# A helical minibinder for the archaeal DNA-binding protein D5R99_05780

Target, D5R99_05780: MEDDELAELRQRRMAQMQQQQQAEAHEAEKQAQMDQQMQMVLMQYLEPEARERLNTIKLTKPDFARAVEQQIVILAQQGRLSSTQKITDAQLKQLLAQLVPQKKDFKIRRVG

Starting binder, 73 residues: SPEAAAIEFLEIILNIFLQILRALLAKGKDVRKTRRIYRELRRAIRRARGSPRRLRRVIRRYARRVEDVADSQ

The predicted pose of the binder on its target:
């Protein structure tokens, strides 16, 4: 009787772990597929230097970088971007300058 | 036309702000404040539509607020 309860408890724990592992694996696979599709689009519509700049920002502001990537994909799907005249690094820098305001106090300190 | 291109660029910037706010809402961080800013920004974009001057003003007004919410986590 006690051995049956232990076996049932162990079986329930194993089933819970398997279900959680399957859910995590499914989400990871789905995320990987979405990431691969996004990277393929970004390669088509961004110059290499612009892509590198965006990847660098992802290290410090991942939600910000992801939002920019998503907008580029949206614009590409809408036919509003050119794969033959890709987004240059200069154009990306101009976009990013409008998105992130300069902190004014540090500018004053840099002069002094 | 140069003006139409400018409006398109500014609207792209503002749509990126909306995407950042949507991502923060999905994470559940500062939901009440983030949702209020999101609704205010959408309204401000609608009022500024067609005017590069007003779109730039909306960008300046909301850039700091979006960054603050994103950094506060």
């Amino acid at each position: 009787m006690e051995d049956d309860e232990l076996a049932e408890l162990r079986q329930r724990r194993m089933a819970q772990m398997q279900q959680q592992q399957q859910a995590e694996a499914h989400e990871a696979e789905k995320q990987a597929q979405m990431d691969q599709q996004m990277q393929m689009v970004l390669m088509q519509y961004l110059e290499p230097e612009a892509r590198e700049r965006l990847n660098t920002i992802k290290l410090t502001k991942p939600d910000f970088a992801r939002a920019v990537e998503q907008q580029i994909v949206i614009l590409a799907q809408q036919g509003r971007l050119s794969s033959t005249q890709k987004i240059t690094d200069a154009q990306l820098k101009q976009l990013l300058a409008q998105l992130v305001p300069q902190k004014k106090d540090f500018k004053i300190r840099r002069v002094g | 036309s140069p003006e139409a291109a400018a409006i398109e660029f500014l609207e792209i910037i503002l749509n990126i702000f909306l995407q950042i706010l949507r991502a923060l809402l999905a994470k559940g961080k500062d939901v009440r404040k983030t949702r209020r800013i999101y609704r205010e920004l959408r309204r401000a974009i609608r009022r500024a539509r067609g005017s590069p001057r007003r779109l730039r003003r909306v960008i300046r007004r909301y850039a700091r607020r979006v960054e603050d919410v994103a950094d506060s986590q």

The target's site is largely helical. F64, A67, V68, L75, L95 and L99 provide a nonpolar surface, accompanied by glutamines 70, 71, 94 and 98 and the charged K61, D63 and R80.

Binder helix 1 lays F9, I12, I13, I16, F17 and I20 on this surface, while its E8 and K27 form salt bridges with target R80 and D63, respectively. From binder helix 3, A63 touches target P101, and E67 and D71 pair with target K61.

Structures and binding outcomes alike are a computer model's predictions about the interface, not measurements. Each variant is made from, and compared with, the incumbent, the best design so far.

## I16E+K27I

By the model, I16E+K27I is far less likely to bind than the starting design. Binder I16 had nestled among target A67, V68, Q71, L95 and L99, where a carboxylate would probably be costly to bury. K27I also removes the charge that paired with target D63, and no reliable pose emerges to help separate the effects.

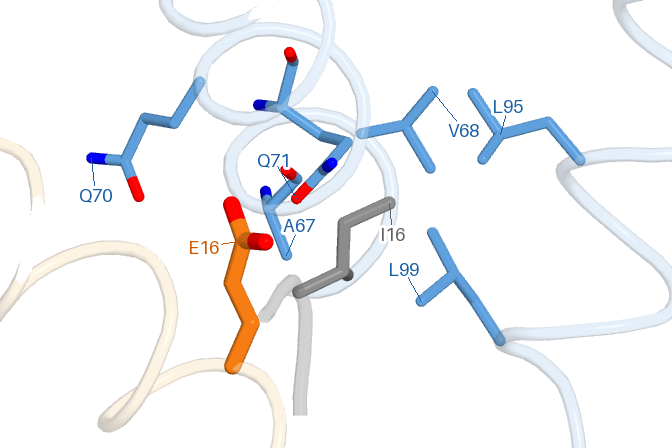
Binder edit I16E beside target A67, V68, Q70, Q71, L95 and L99, with the old side chain gray, the new one orange and target residues blue. These views use one predicted model apiece and draw its polar contacts as dashes; the text counts only contacts that most of the models share.

## E8I+L24P

Predicted binding becomes much less likely with E8I+L24P, and the model cannot place the binder with confidence. Isoleucine cannot keep the salt bridge to target R80. Binder L24 only grazes target D63, but proline lacks a backbone amide hydrogen and may distort helix 1. Either edit could be responsible.

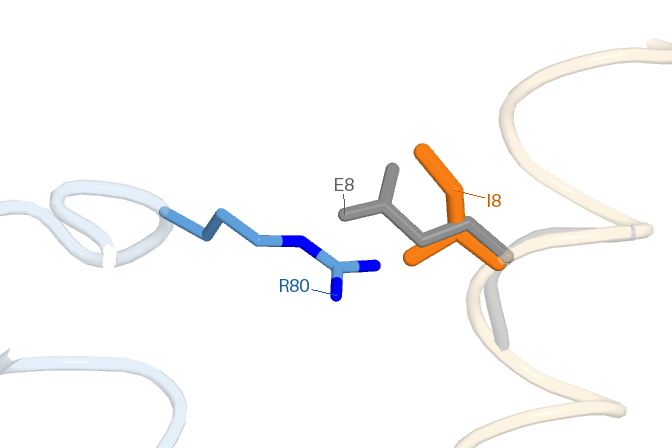
Binder edit E8I near target R80, with the variant laid onto the incumbent's pose.

## I20V

The model rates I20V more likely to bind, and it becomes the incumbent. Isoleucine touched target F64 and A67, whereas valine, one carbon smaller, rests against D63 and F64. The smaller nonpolar group may let helix 1 settle more comfortably.

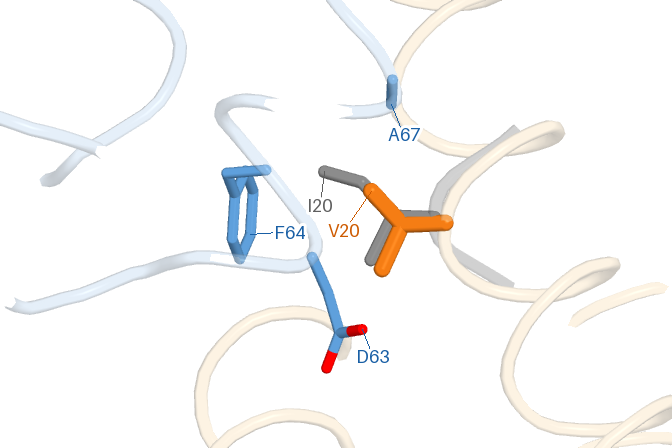
Binder edit I20V with target D63, F64 and A67.

## F9R+K27Y

F9R+K27Y makes binding far less likely in the model, leaving no dependable pose. The binder trades the ring that lay against target Q94 and L95 for a flexible, charged chain, and loses the lysine that paired with target D63. Both losses plausibly matter.

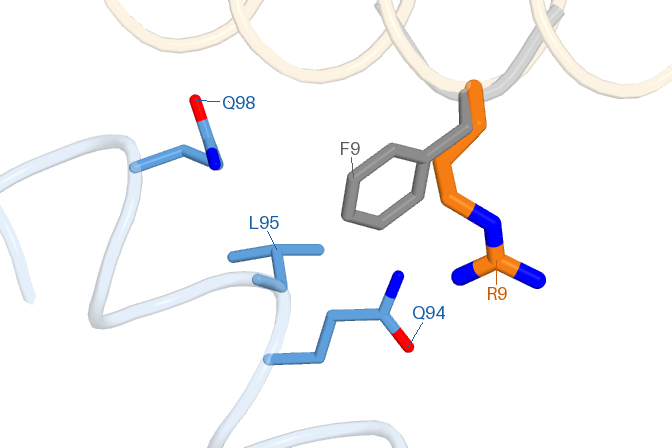
Binder edit F9R, overlaid on the incumbent's pose, with target Q94, L95 and Q98.

## F9A+I59M

With F9A+I59M, the computed likelihood of binding falls steeply, and the binder's placement is uncertain. Alanine offers little to replace the ring against target Q94 and L95. Binder I59, on helix 3, hardly reaches target Q98, so the missing ring is the likelier cause, though it is not tested alone.

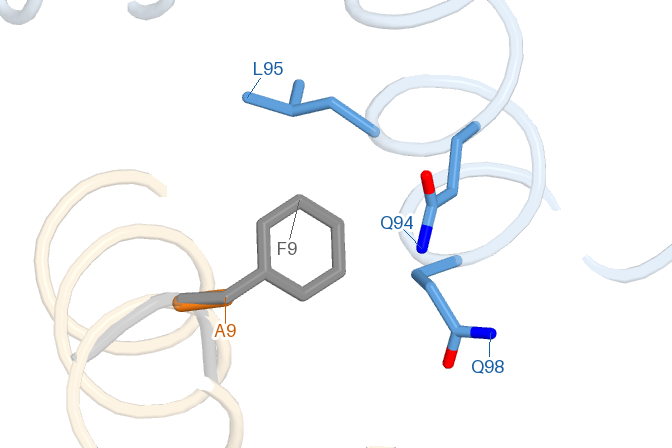
Binder edit F9A, superimposed on the incumbent's pose, beside target Q94, L95 and Q98.

## I12L+I13V

I12L+I13V is more likely to bind, by the model, and both edits join I20V in the incumbent. Binder I12 had been touching only target L75, while leucine reaches Q71, L75 and L95. Binder V13 keeps the contacts with target Q98 and L99, and binder Q19 gains a hydrogen bond to target Q70. Reshaping these side chains while keeping them nonpolar seems to improve the fit, though neither edit can claim the credit alone.

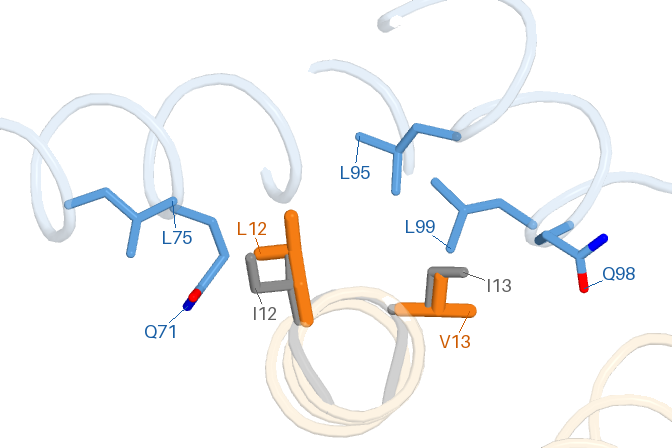
Binder edits I12L+I13V with target Q71, L75, L95, Q98 and L99.

## F17I+V20S

The model finds F17I+V20S far less likely to bind and offers no trustworthy pose. Binder F17 had spanned target F64 and L99, and binder V20 had met target D63 and F64. A shorter, branched chain at 17 and a small polar one at 20 may together leave this patch poorly covered.

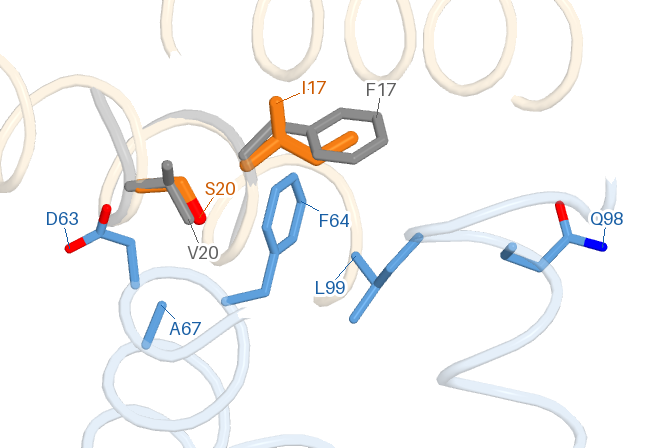
Binder edits F17I+V20S, laid onto the incumbent's pose, with target D63, F64, A67, Q98 and L99.

## A23I

A23I leaves the predicted chance of binding about the same and is not kept. Alanine had no steady partner, while isoleucine touches target D63, R66 and A67. Nonpolar contact with this partly charged patch apparently adds little.

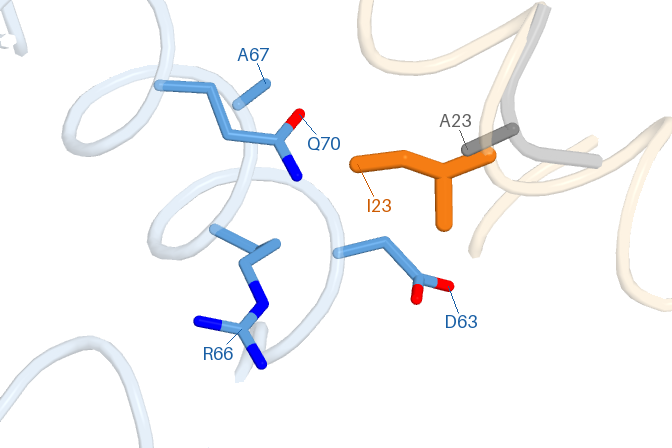
Binder edit A23I with target D63, R66, A67 and Q70.

## F9W+E40R

Binding is less likely with F9W+E40R, according to the model. The incumbent's F9 contacts target Q94, L95 and Q98, but tryptophan retains only Q94 and L95. Position 40, on binder helix 2, has no steady target contact before or after. A poorer fit of the larger ring is plausible, although the charge reversal could act indirectly.

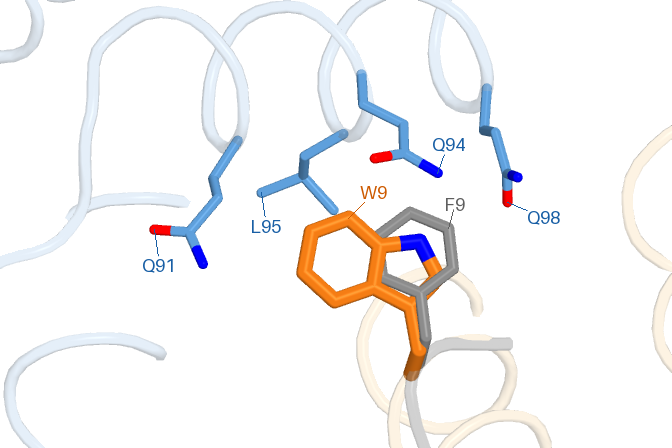
Binder edit F9W with target Q91, Q94, L95 and Q98.

## V13Q

On its own, V13Q makes modelled binding far less likely, with no convincing pose. Valine had fitted against target Q98 and L99. Glutamine is longer and polar, which suggests that this spot needs a compact hydrocarbon.

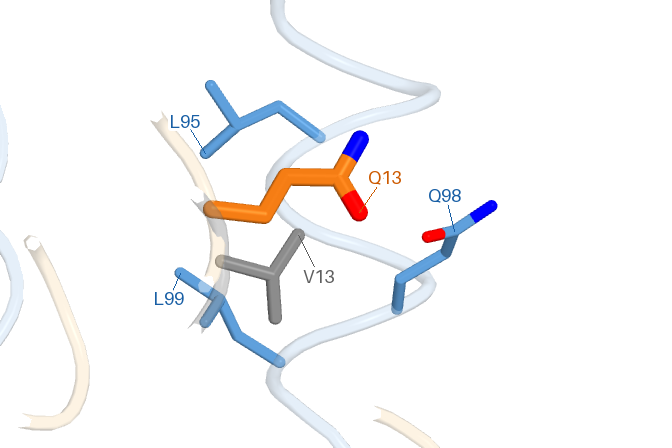
Binder edit V13Q with target L95, Q98 and L99.

## V20I

V20I restores the starting residue and is predicted to be less likely to bind. Isoleucine adds target A67 to the contacts with D63 and F64, but binder F17 and V66 both lose touch with target F64. The extra carbon may hold its neighbours away. Valine is thus preferred in two different backgrounds, and it stays.

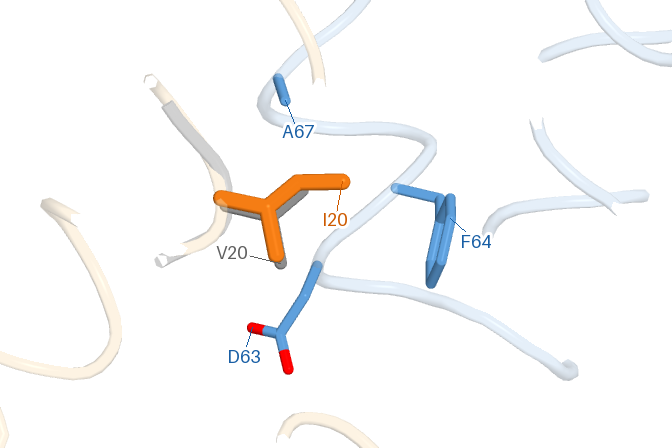
Binder edit V20I with target D63, F64 and A67.

## I16N+A63I

For I16N+A63I, the model makes binding much less likely and settles on no clear pose. Asparagine brings a polar amide to the position facing target A67, V68, Q71, L95 and L99, probably a poor match, as with glutamate. The bulkier residue at binder position 63 might also crowd target P101.

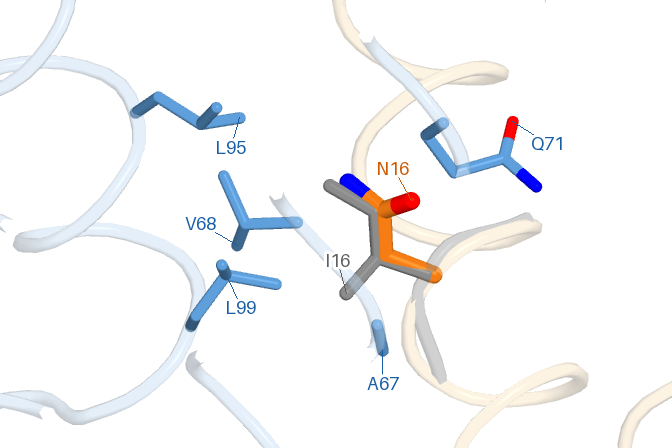
Binder edit I16N, overlaid on the incumbent's pose, with target A67, V68, Q71, L95 and L99.

## E8F+F17L

E8F+F17L raises the predicted likelihood of binding, and both edits pass into the incumbent. Binder position 8 exchanges its salt bridge with target R80 for packing against L75 and R80, a pairing that can suit an aromatic ring. Binder L17 keeps the contact with target L99 but gives up F64. The pair's success shows that neither that salt bridge nor a ring at 17 is essential in the model, without revealing which edit helps.

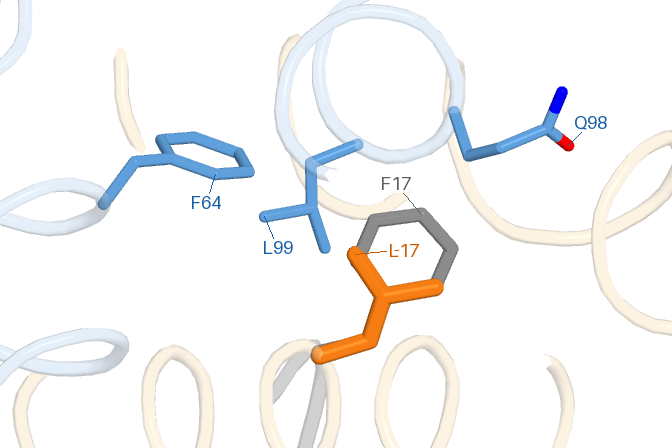
Binder edit F17L with target F64, Q98 and L99.

## L12F

By the model, L12F is about as likely to bind as the incumbent, so leucine stays. The ring meets the same target residues, Q71, L75 and L95, while binder Q19 loses its hydrogen bond and packing with target Q70. Any benefit from the larger surface may be offset by that loss.

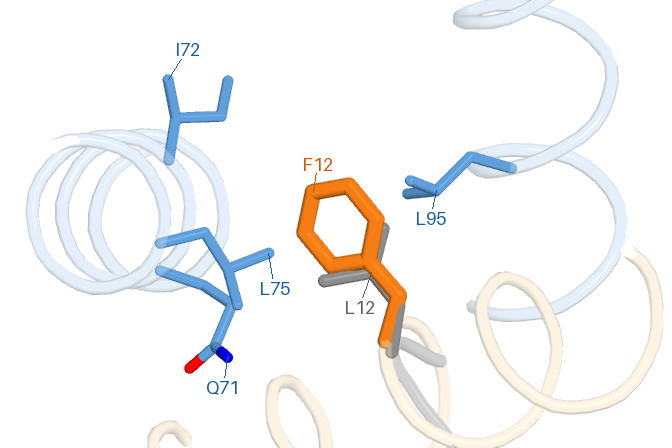
Binder edit L12F with target Q71, I72, L75 and L95.

## Q19I+E67D

The predicted chance of binding hardly moves with Q19I+E67D, and neither edit is retained. Binder I19 still touches target A67 and Q70 and adds Q71, but loses the hydrogen bond. Binder D67 keeps the salt bridge to target K61 and contact with F64, trading packing on K61 for a salt bridge to K103. The edits may each be neutral, or may cancel.

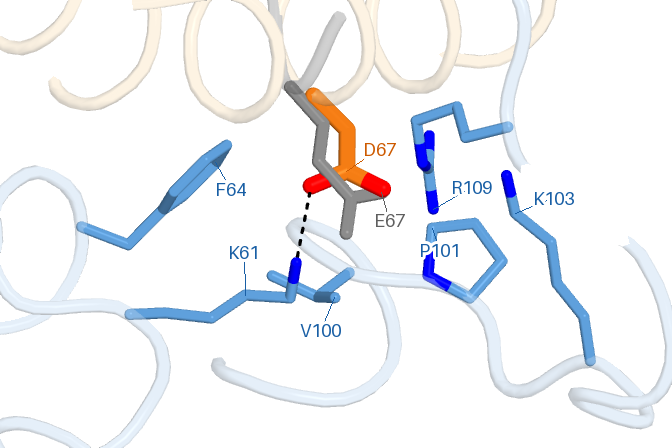
Binder edit E67D with target K61, F64, V100, P101, K103 and R109.

## V13Y

V13Y is far less likely to bind, the model predicts, and its pose is unresolved. Tyrosine's large ring and hydroxyl probably cannot be accommodated where valine met target Q98 and L99, in keeping with the glutamine result.

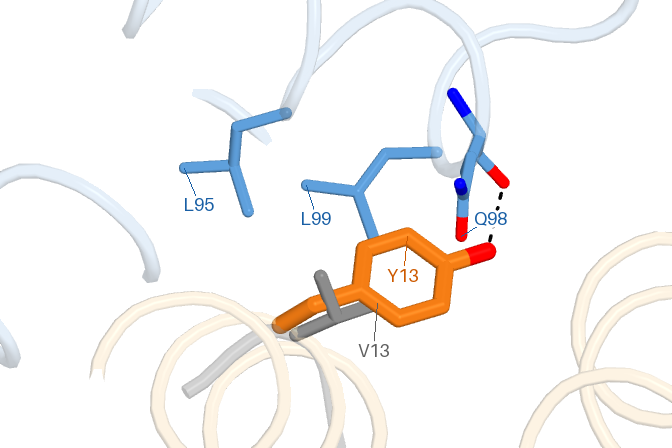
Binder edit V13Y with target L95, Q98 and L99.

## A70R

A70R sharply lowers the modelled likelihood of binding. Alanine, on binder helix 3, only brushed target D63 and F64. Arginine packs against both and forms a salt bridge with D63, while binder F8 gains contact with target L81. However, the new positive charge lies close to target K61. Binder V20 also loses target D63, and binder V66 and E67 lose target F64. Repulsion and disturbed packing appear to outweigh the new contacts.

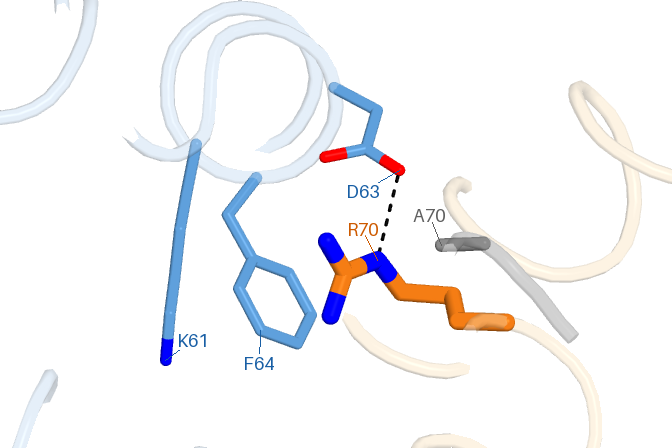
Binder edit A70R with target K61, D63 and F64.

## E8F+I12L+I13V+F17L+I20V

The best design combines these edits and is, by the model, far more likely to bind than the start, with a confidently predicted interface.

Final binder: SPEAAAIFFLELVLNILLQVLRALLAKGKDVRKTRRIYRELRRAIRRARGSPRRLRRVIRRYARRVEDVADSQ

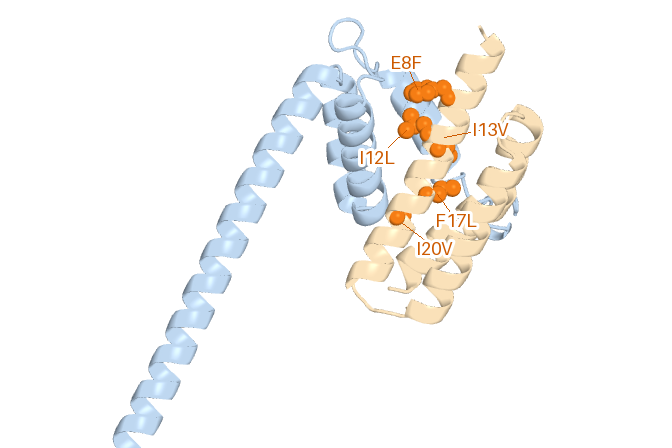
The whole final complex, with the target pale blue, the binder pale orange and side chains that differ from the start as orange spheres.

## What the target wants

The predictions favor a nonpolar face on binder helix 1, with closely matched side-chain sizes. At its centre, I16 meets target A67, V68, Q71, L95 and L99. Phenylalanines at binder positions 8 and 9 cover target L75 and R80, and Q94, L95 and Q98, respectively. Leucine suits binder positions 12 and 17, with phenylalanine also workable at both. Compact aliphatic residues suit 13 and 20, and valine outranks isoleucine at 20.

Around this face, the favored design pairs binder K27 with target D63, and binder E67 and D71 with target K61. Binder A63 and V66 add packing against target P101 and F64, respectively. The hydrogen bond from binder Q19 to target Q70 appears replaceable.

On the binder, the predictions most clearly disfavor long polar or bulky residues at 13 and arginine at 70. Paired edits suggest also avoiding polar residues at 16 and 20, replacement of F9, and proline in helix 1. Added contacts do not by themselves improve predicted binding, particularly when they cost the existing packing around target F64.